A glutamate in a surface loop of the target, a Knr4/Smi1-like domain-containing protein, sits between arginines reaching in from CDR1 and CDR3 of the starting nanobody. Around it lies a site of acidic loops, short strand segments and a hydrophobic helical face. All structures and binding changes described here are computational predictions, and none has been confirmed by measurement.

Target sequence: MAHLALPPALAEVAALDFSSTSHGCDFEPYTKFESPEETTAWFRLYTGNDAADGSQFRIFGTTGAGDYIGFWLVQPEPEMPVTAQPVVYFGSEGELSVIARDLGDFLWMLANGSGPTEALEEPGRVTEPNEAFCAVAEKYAPGGGRATAEILAMAKKEYPGFARYVEELCR

Starting nanobody: DVQLVESGGGLVQPGGSLRLSCAASESIARIYLLAWYRQGPGEQRELVAVISSKERTYYADSVKGRFTISRDNAKNMVYLLMSNLRPEDTAVYYCNRHRGRPWGQGTQVTVSS

The predicted pose of the binder on its target:
């Protein structure tokens, strides 16, 4: 039975006011994970594959363009907690990427002042750190701060097969 | 980014039909998922229907069998054909990328009793 409550760090991010963020942080978190039924229905539409199973993803937010952000459960709980799973990006126009090795790296991406799409489009851009997100990232991922380009590079190195995995399901 | 403008709403009797239109400012061909949502008085916005770039569809249970979503990539249009309308279908209807933002003005559909 799926547990839809967000991990504490994401719950704190979800309580922050994203309407006051500016300068390239286009991300809106959910208040809870999307249900497995909704995610599977979406994944079947996204891939064009009626047999596809979306239950390996835990979707927790979107961008304004309708890009999906969630965990890819590369190993099921309890072997690997959801916060240790990679964070992935499903582009509304078909772009597929792993964007963080785990929740901590994703929190630091937000803290750097960069949303997922902005990070993927221009990983080296100069950004203004976001104080509220920095506080959450320091609390839940202390000492883990690093440049957005490095976060992306490390994620791609550790999980190089995500895009192929999804593309092989597309019909 | 693509702007989506809804039109075609109006007042209709129960059992009637109405076709909503959604005009895009740019090409929609690359957009994987386009959707119609609705929001009734004092209610939260809810998903009505989704159509993929390969014209696969999804419908909310409340409208399945009565509503048909379609897209015309050549004209940059998304449509919602509503049949056998009921008073509970009264809402402002919105077109958008699936899960996208911001929302447009929407188009009002009123089903009079």
């Amino acid at each position: 039975m799926a547990h839809l409550a967000l991990p504490p760090a994401l719950a704190e991010v979800a309580a922050l006011d994203f309407s006051s963020t500016s300068h390239g942080c286009d991300f809106e978190p959910y208040t809870k994970f999307e249900s497995p039924e909704e995610t599977t229905a979406w994944f079947r539409l996204y891939t064009g594959n009626d047999a596809a199973d979306g239950s390996q993803f835990r979707i927790f937010g979107t961008t304004g363009a309708g890009d999906y952000i969630g965990f890819w459960l590369v190993q099921p709980e309890p072997e690997m907690p959801v916060t240790a799973q990679p964070v992935v990006y499903f582009g509304s126009e078909g772009e597929l990427s792993v964007i963080a090795r785990d929740l901590g790296d994703f929190l630091w991406m937000l803290a750097n002042g960069s949303g997922p799409t902005e990070a993927l489009e221009e990983p080296g851009r100069v950004t203004e750190p976001n104080e509220a997100f920095c506080a959450v990232a320091e609390k839940y991922a202390p000492g883990g701060g690093r440049a957005t380009a490095e976060i992306l590079a490390m994620a791609k190195k550790e999980y190089p097969g995500f895009a192929r995995y999804v593309e092989e399901l597309c019909r | 980014d693509v702007q989506l403008v809804e039109s075609g709403g109006g007042l209709v009797q129960p059992g009637g039909s109405l076709r909503l239109s959604c005009a895009a400012s740019e090409s929609i061909a690359r957009i994987y998922l386009l959707a119609w949502y609705r929001q009734g008085p004092g209610e939260q916005r809810e998903l009505v229907a989704v159509i993929s770039s390969k014209e696969r569809t999804y419908y909310a249970d409340s409208v399945k069998g009565r509503f048909t979503i379609s897209r015309d990539n050549a004209k940059n249009m998304v449509y919602l054909l509503m049949s056998n309308l009921r008073p509970e279908d009264t809402a402002v209807y919105y077109c958008n990328r699936h899960r996208g933002r911001p929302w447009g003005q929407g188009t009002q559909v009123t089903v009079s009793s």

Residues are numbered sequentially along each chain, without an antibody numbering scheme. That glutamate is the target's E93. Each round makes substitutions in the incumbent, the best design so far, and compares the variant with it.

## Round 1: L33->N

The binder's L33, in CDR1, rests against the target's helical L45. Judged against the incumbent, L33->N is predicted to confer greatly diminished binding. The variant has no reliable modelled pose. Asparagine is similar in size but polar, so it probably makes a poor partner for leucine.

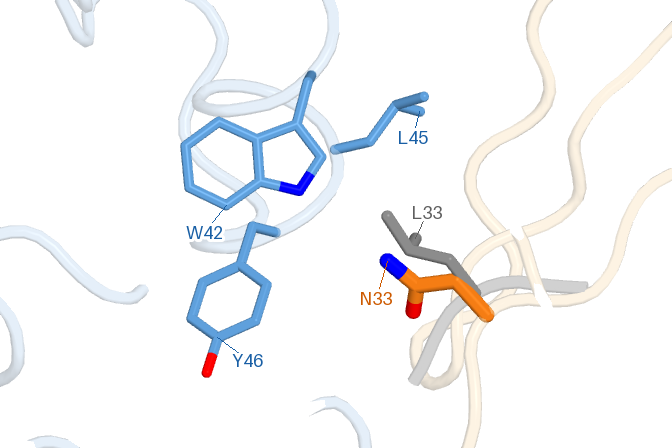
L33->N, laid onto the earlier pose near W42, L45 and Y46, with the old side chain gray, the new one orange and target residues blue. Only one of the repeated predictions is pictured each time, with dashes for its possible hydrogen bonds; the discussion ignores those that don't recur across predictions.

## Round 2: R56->Y

In CDR2, R56 lies against the target's G48, hydrogen-bonds to its backbone and forms a salt bridge with D50. When R56->Y is introduced, the modelled complex is tighter, and the variant becomes the incumbent. Tyrosine keeps only the packing with G48. A flat ring may suit the exposed backbone of a glycine, and the salt bridge appears dispensable.

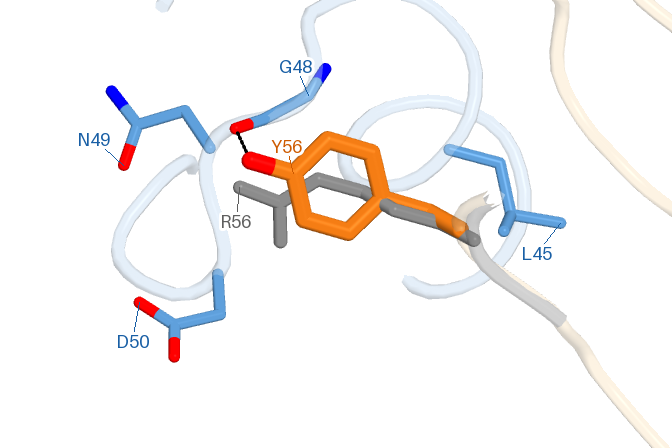
R56->Y beside the target's L45, G48, N49 and D50.

## Round 3: G100->Y

G100, in CDR3, only grazes the target's G64, A65 and G66. The G100->Y variant is predicted to bind far more weakly than the incumbent. No dependable pose emerges. The ring may have no room here, or the loop may need backbone angles that glycine adopts most easily.

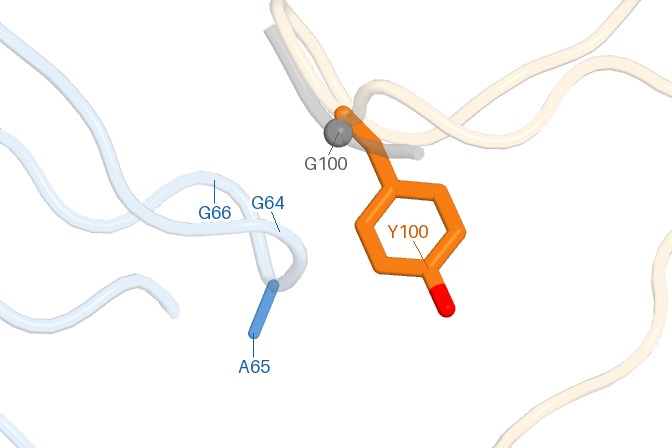
G100->Y beside the target's G64, A65 and G66.

## Round 4: R30->N

CDR1's R30 lies along the target's E93 and forms a salt bridge with it. Against the incumbent, R30->N confers diminished predicted binding. Asparagine just brushes S92 and E93. Short and neutral, it cannot replace the charge pairing, which likely explains the loss.

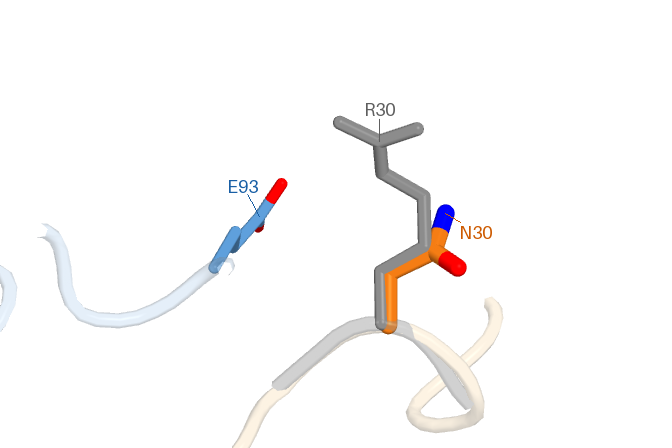
R30->N beside the target's E93.

## Round 5: R101->G

R101, in CDR3, forms salt bridges with the target's D26 and E28, lies against T63 and G64, and hydrogen-bonds to the backbone of both. With R101->G, the computed complex is much weaker. The variant cannot be placed with confidence. Glycine removes every side-chain interaction and may also loosen the loop.

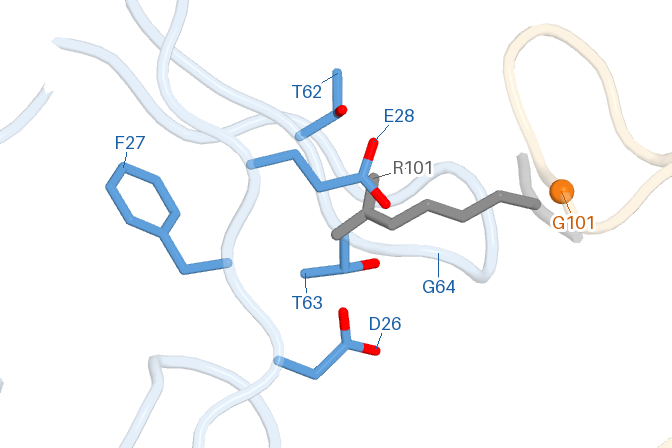
R101->G near the target's D26, E28, T63 and G64.

## Round 6: R30->E

The incumbent retains R30, paired with the target's E93. The R30->E variant is expected to bind far more weakly. Its pose is uncertain, but an acid facing another acid would plausibly repel. Reversing this charge costs more in the predictions than removing it.

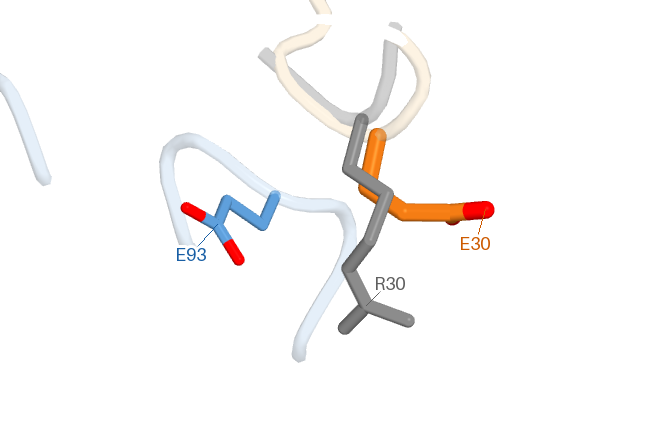
R30->E beside the target's E93.

## Round 7: R99->K

CDR3's R99 forms a salt bridge with the target's E34, touches T62 and Y68, and hydrogen-bonds to Y68. Judged against the incumbent, R99->K confers improved predicted binding and is carried forward.

Lysine keeps the packing and pairs with both E34 and the helical E38. Its hydrogen bond to Y68 is absent, as is the one from the binder's R101 to T63. The compact charged tip probably fits between the glutamates better than arginine's broad one.

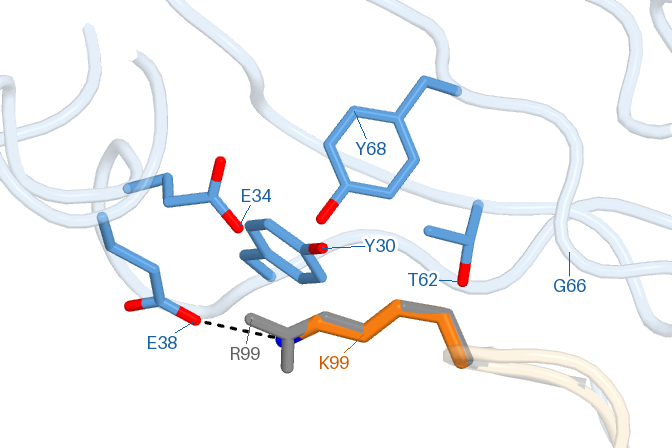
R99->K among the target's E34, E38, T62 and Y68.

## Round 8: K99->L/G100->H

K99 bridges the target's E34 and E38 and touches T62 and Y68, while G100 skims G64 through G66. When K99->L/G100->H is introduced, the predicted complex is far weaker. There is no trustworthy pose. Lost charge at 99 and added bulk at 100 are both plausible causes, and this pair cannot separate them.

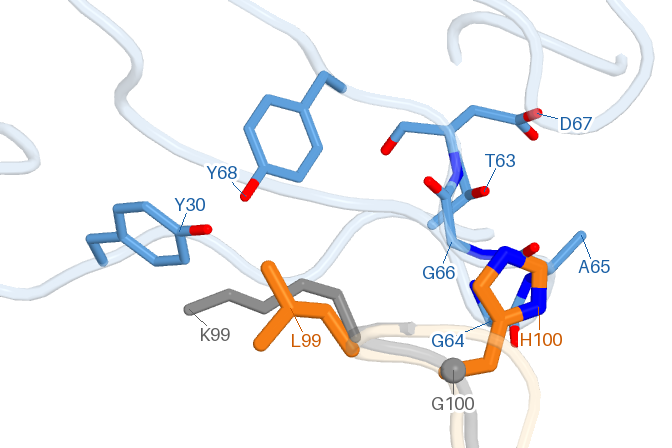
K99->L/G100->H, laid onto the earlier pose near the target's G64, A65, G66 and Y68.

## Round 9: Y56->W

The binder's Y56 sits against the target's G48. The Y56->W variant is predicted to bind more weakly than the incumbent. Tryptophan covers G48 and extends to N49 and D50, so a wider footprint is no guarantee of improvement. The larger ring may sit poorly against these polar residues, though the contacts do not settle it.

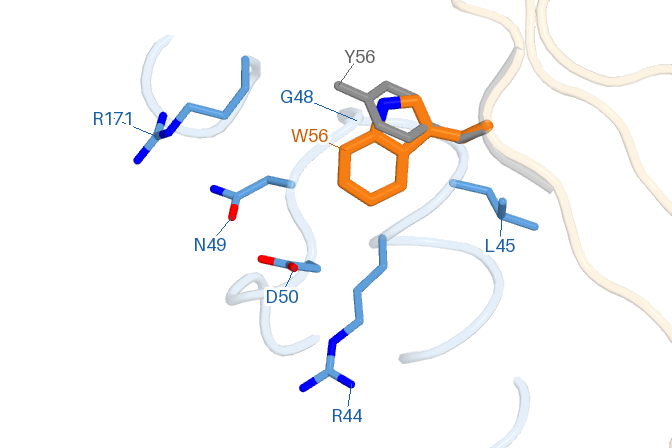
Y56->W beside the target's G48, N49 and D50.

## Round 10: R101->N

R101 pairs with the target's D26 and E28, touches T63 and G64, and shares a backbone hydrogen bond with G64. Relative to the incumbent, R101->N is computed to confer sharply diminished binding. No reliable pose is found. The salt bridges are necessarily lost, but without a structure it is unclear whether that is the cause.

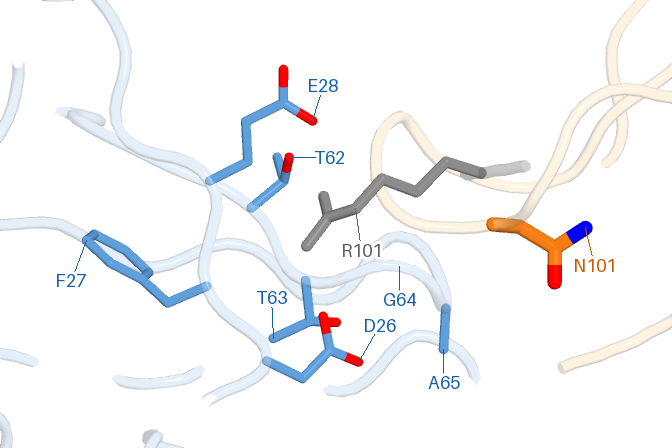
R101->N, laid onto the earlier pose near the target's D26, E28, T63 and G64.

## Round 11: L33->F

L33 still makes its hydrophobic contact with the target's L45. Introducing L33->F makes the modelled complex much weaker.

Phenylalanine reaches W42 and Y46 as well as L45. The binder's Y32 loses its packing with S92 and gains a hydrogen bond to the Y46 backbone, while K99 and R101 gain hydrogen bonds to Y68 and T63. These gains do not explain the drop. Perhaps the ring crowds the helix and displaces CDR1, which, with the asparagine result, suggests that both size and hydrophobicity matter.

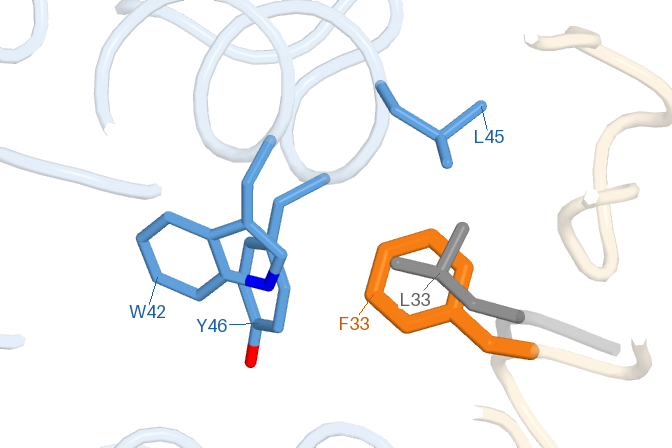
L33->F against the target's W42, L45 and Y46.

## Round 12: G100->F

G100 remains in light contact with the target's G64 through G66. Versus the incumbent, the G100->F variant binds far more weakly in the prediction. As with tyrosine, the pose is unresolved. That argues against tyrosine's hydroxyl as the problem and points to ring bulk or the loss of glycine's flexibility.

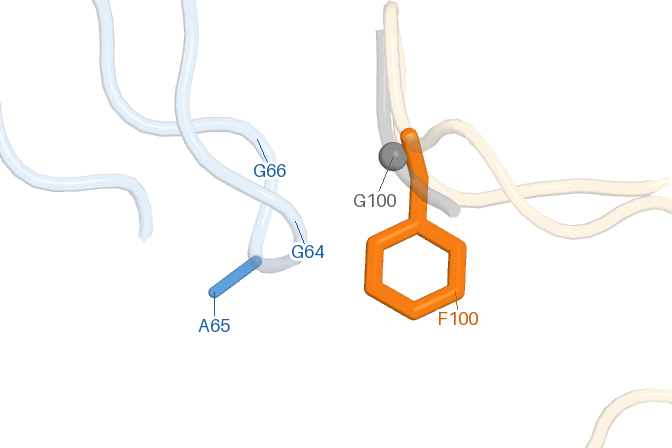
G100->F beside the target's G64, A65 and G66.

## Round 13: Y32->I/H98->Y

CDR1's Y32 contacts the target's Y46, S92, E93 and G94, with a backbone hydrogen bond to S92. CDR3's H98 only grazes W42, G66 and Y68. Judged against the incumbent, Y32->I/H98->Y is predicted to confer improved binding, and both substitutions are kept.

Isoleucine gives up G94 but preserves the other contacts, and Y98 settles against W42. Elsewhere, the binder's R101 regains its hydrogen bond to T63 and K99 leaves T62. Aromatic packing on tryptophan is an appealing explanation, but neither substitution is tested alone.

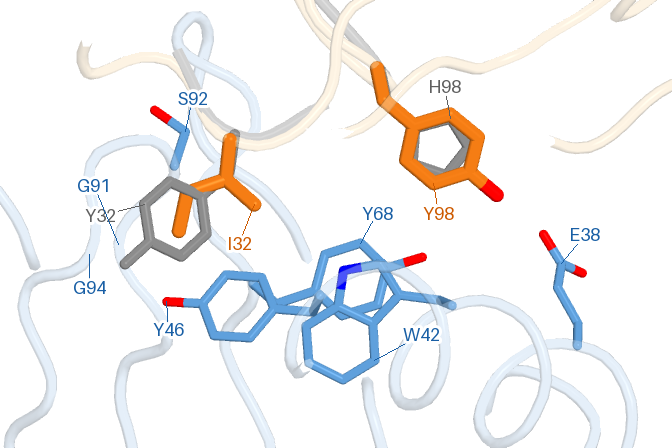
Y32->I/H98->Y near the target's W42, Y46, Y68, S92 and G94.

## Round 14: R97->Q

R97, in CDR3, touches the target's A65, hydrogen-bonds to S92 and forms a salt bridge with E93. When R97->Q is introduced, the predicted complex is essentially no different, so the incumbent stays. Glutamine retains only the A65 contact. The polar interactions seem to add little net benefit, perhaps because the binder's R30 already pairs with E93.

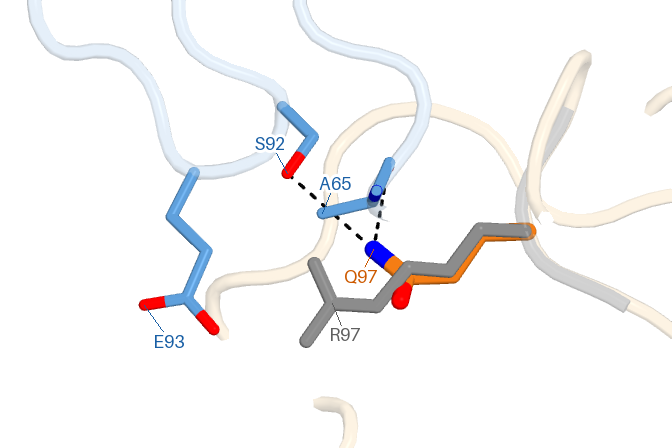
R97->Q near the target's A65, S92 and E93.

## Round 15: Y56->R

In the current model, Y56 both lies against the target's G48 and hydrogen-bonds to its backbone. The Y56->R variant and the incumbent are predicted to bind about equally, and tyrosine stays. Arginine keeps these contacts and restores the D50 salt bridge. The advantage of tyrosine in round 2 does not reappear, so it may depend on the rest of the binder.

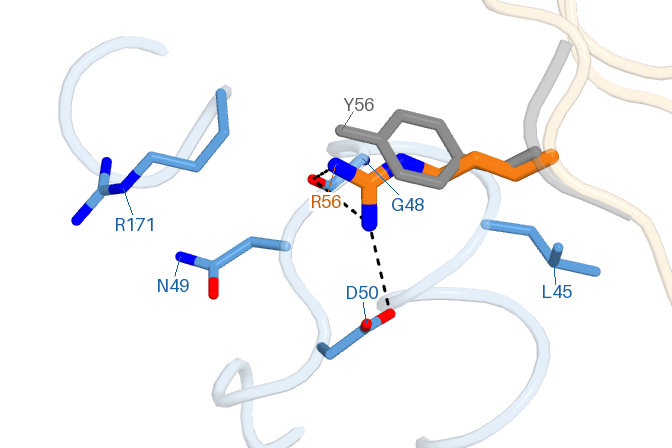
Y56->R beside the target's G48, N49 and D50.

## Round 16: Y98->V/R101->N

Y98 rests on the target's W42, while R101 engages D26, E28, T63 and G64. Against the incumbent, Y98->V/R101->N confers diminished computed binding.

Valine scarcely reaches W42. Asparagine hydrogen-bonds to E28 and keeps the G64 contacts, but loses the salt bridges and T63. The binder's I32 picks up G94, and R97 gains a hydrogen bond to the A65 backbone. Either substitution could account for the decline. Unlike in round 10, a variant with N101 yields a pose, hinting that the surrounding sequence matters.

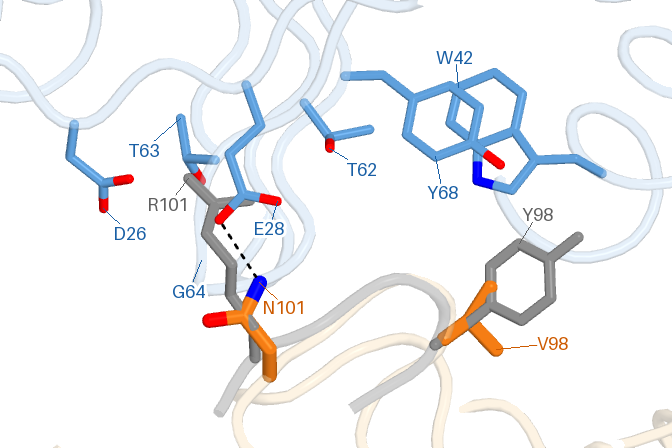
Y98->V/R101->N near the target's D26, E28, W42, T63 and G64.

## Round 17: I32->P

I32 touches the target's Y46, S92 and E93, and shares a backbone hydrogen bond with S92. With I32->P, the modelled complex is far weaker.

Proline keeps the packing and adds G94, but it has no backbone NH, and the hydrogen bond disappears. The binder's R30 loses its packing with E93, while K54 and R97 lose hydrogen bonds to R171 and S92. New contacts form between L33 and Y46 and between V2 and E93, but the binder's acidic D1 also approaches E93. The likely cause is a disturbed CDR1 backbone that shifts the wider interface.

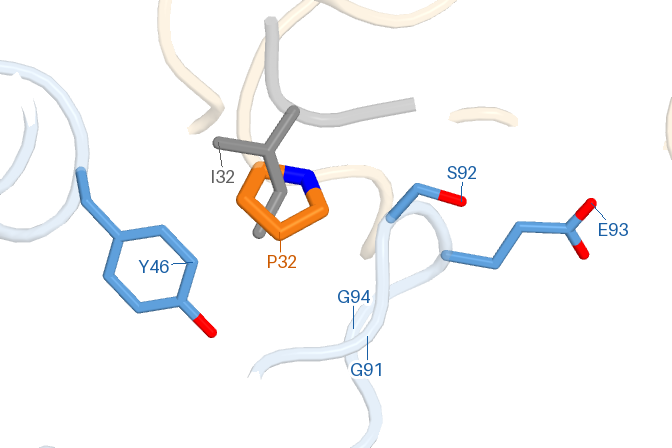
I32->P near the target's Y46, S92, E93 and G94.

## Round 18: R101->S

R101 holds its salt bridges to the target's D26 and E28 and its contacts with T63 and G64. The R101->S variant is predicted to bind about as well as the incumbent, which is retained. Serine hydrogen-bonds to E28 and preserves the backbone bond to G64. The salt bridges therefore seem unnecessary in this background. Why serine is tolerated when the glycine and asparagine variants fare poorly is not evident from the contacts.

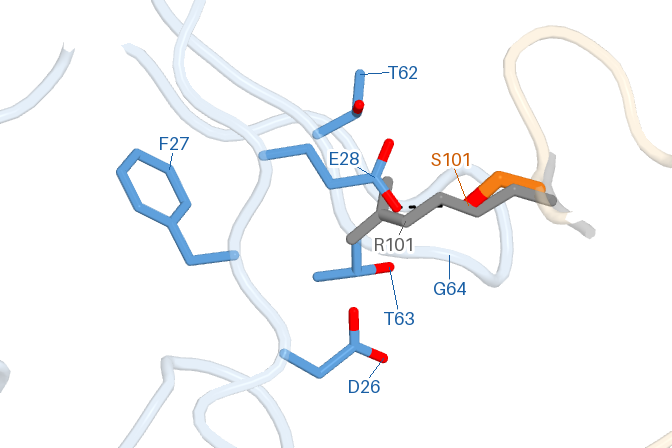
R101->S near the target's D26, E28, T63 and G64.

## What the target wants

The best design is the incumbent from round 13, carrying Y32->I/R56->Y/H98->Y/R99->K. It is predicted to bind far better than the starting nanobody, with a confidently modelled interface.

Final nanobody: DVQLVESGGGLVQPGGSLRLSCAASESIARIILLAWYRQGPGEQRELVAVISSKEYTYYADSVKGRFTISRDNAKNMVYLLMSNLRPEDTAVYYCNRYKGRPWGQGTQVTVSS

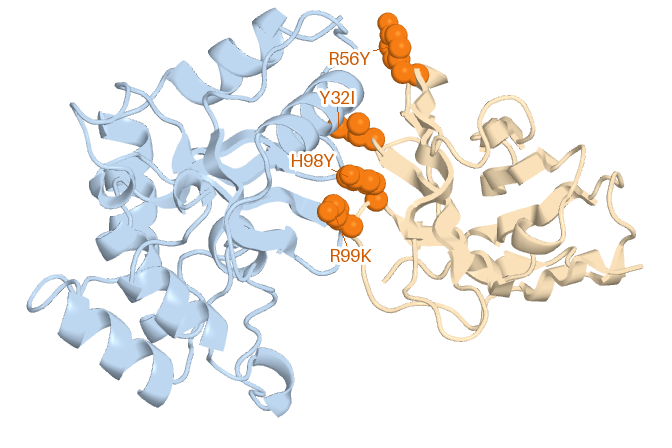
The final complex, with the target pale blue, the binder pale orange and side chains that differ from the start as orange spheres.

The predictions favor positive charge at particular acidic spots: arginine at binder position 30 for the target's E93, and lysine at 99 between E34 and E38. Other salt bridges appear less important. Position 97 accepts glutamine, and 101 accepts serine in the final background, although arginine remains the choice supported throughout.

On the helical face, they favor leucine at 33 against the target's L45, which the binder's untested V50 and Y58 also touch. Isoleucine at 32 and tyrosine at 98 are favored as a pair, meeting Y46 and W42 while keeping the backbone bond to S92. Position 56 takes tyrosine or arginine over G48, and 100 is best left as glycine.

The predictions disfavor an acid or asparagine at 30, proline at 32, asparagine or phenylalanine at 33, tryptophan at 56, rings at 100, and glycine or asparagine at 101. Across this site, they reward side chains that fit the space and preserve the loop backbones more than those that simply touch more of the target.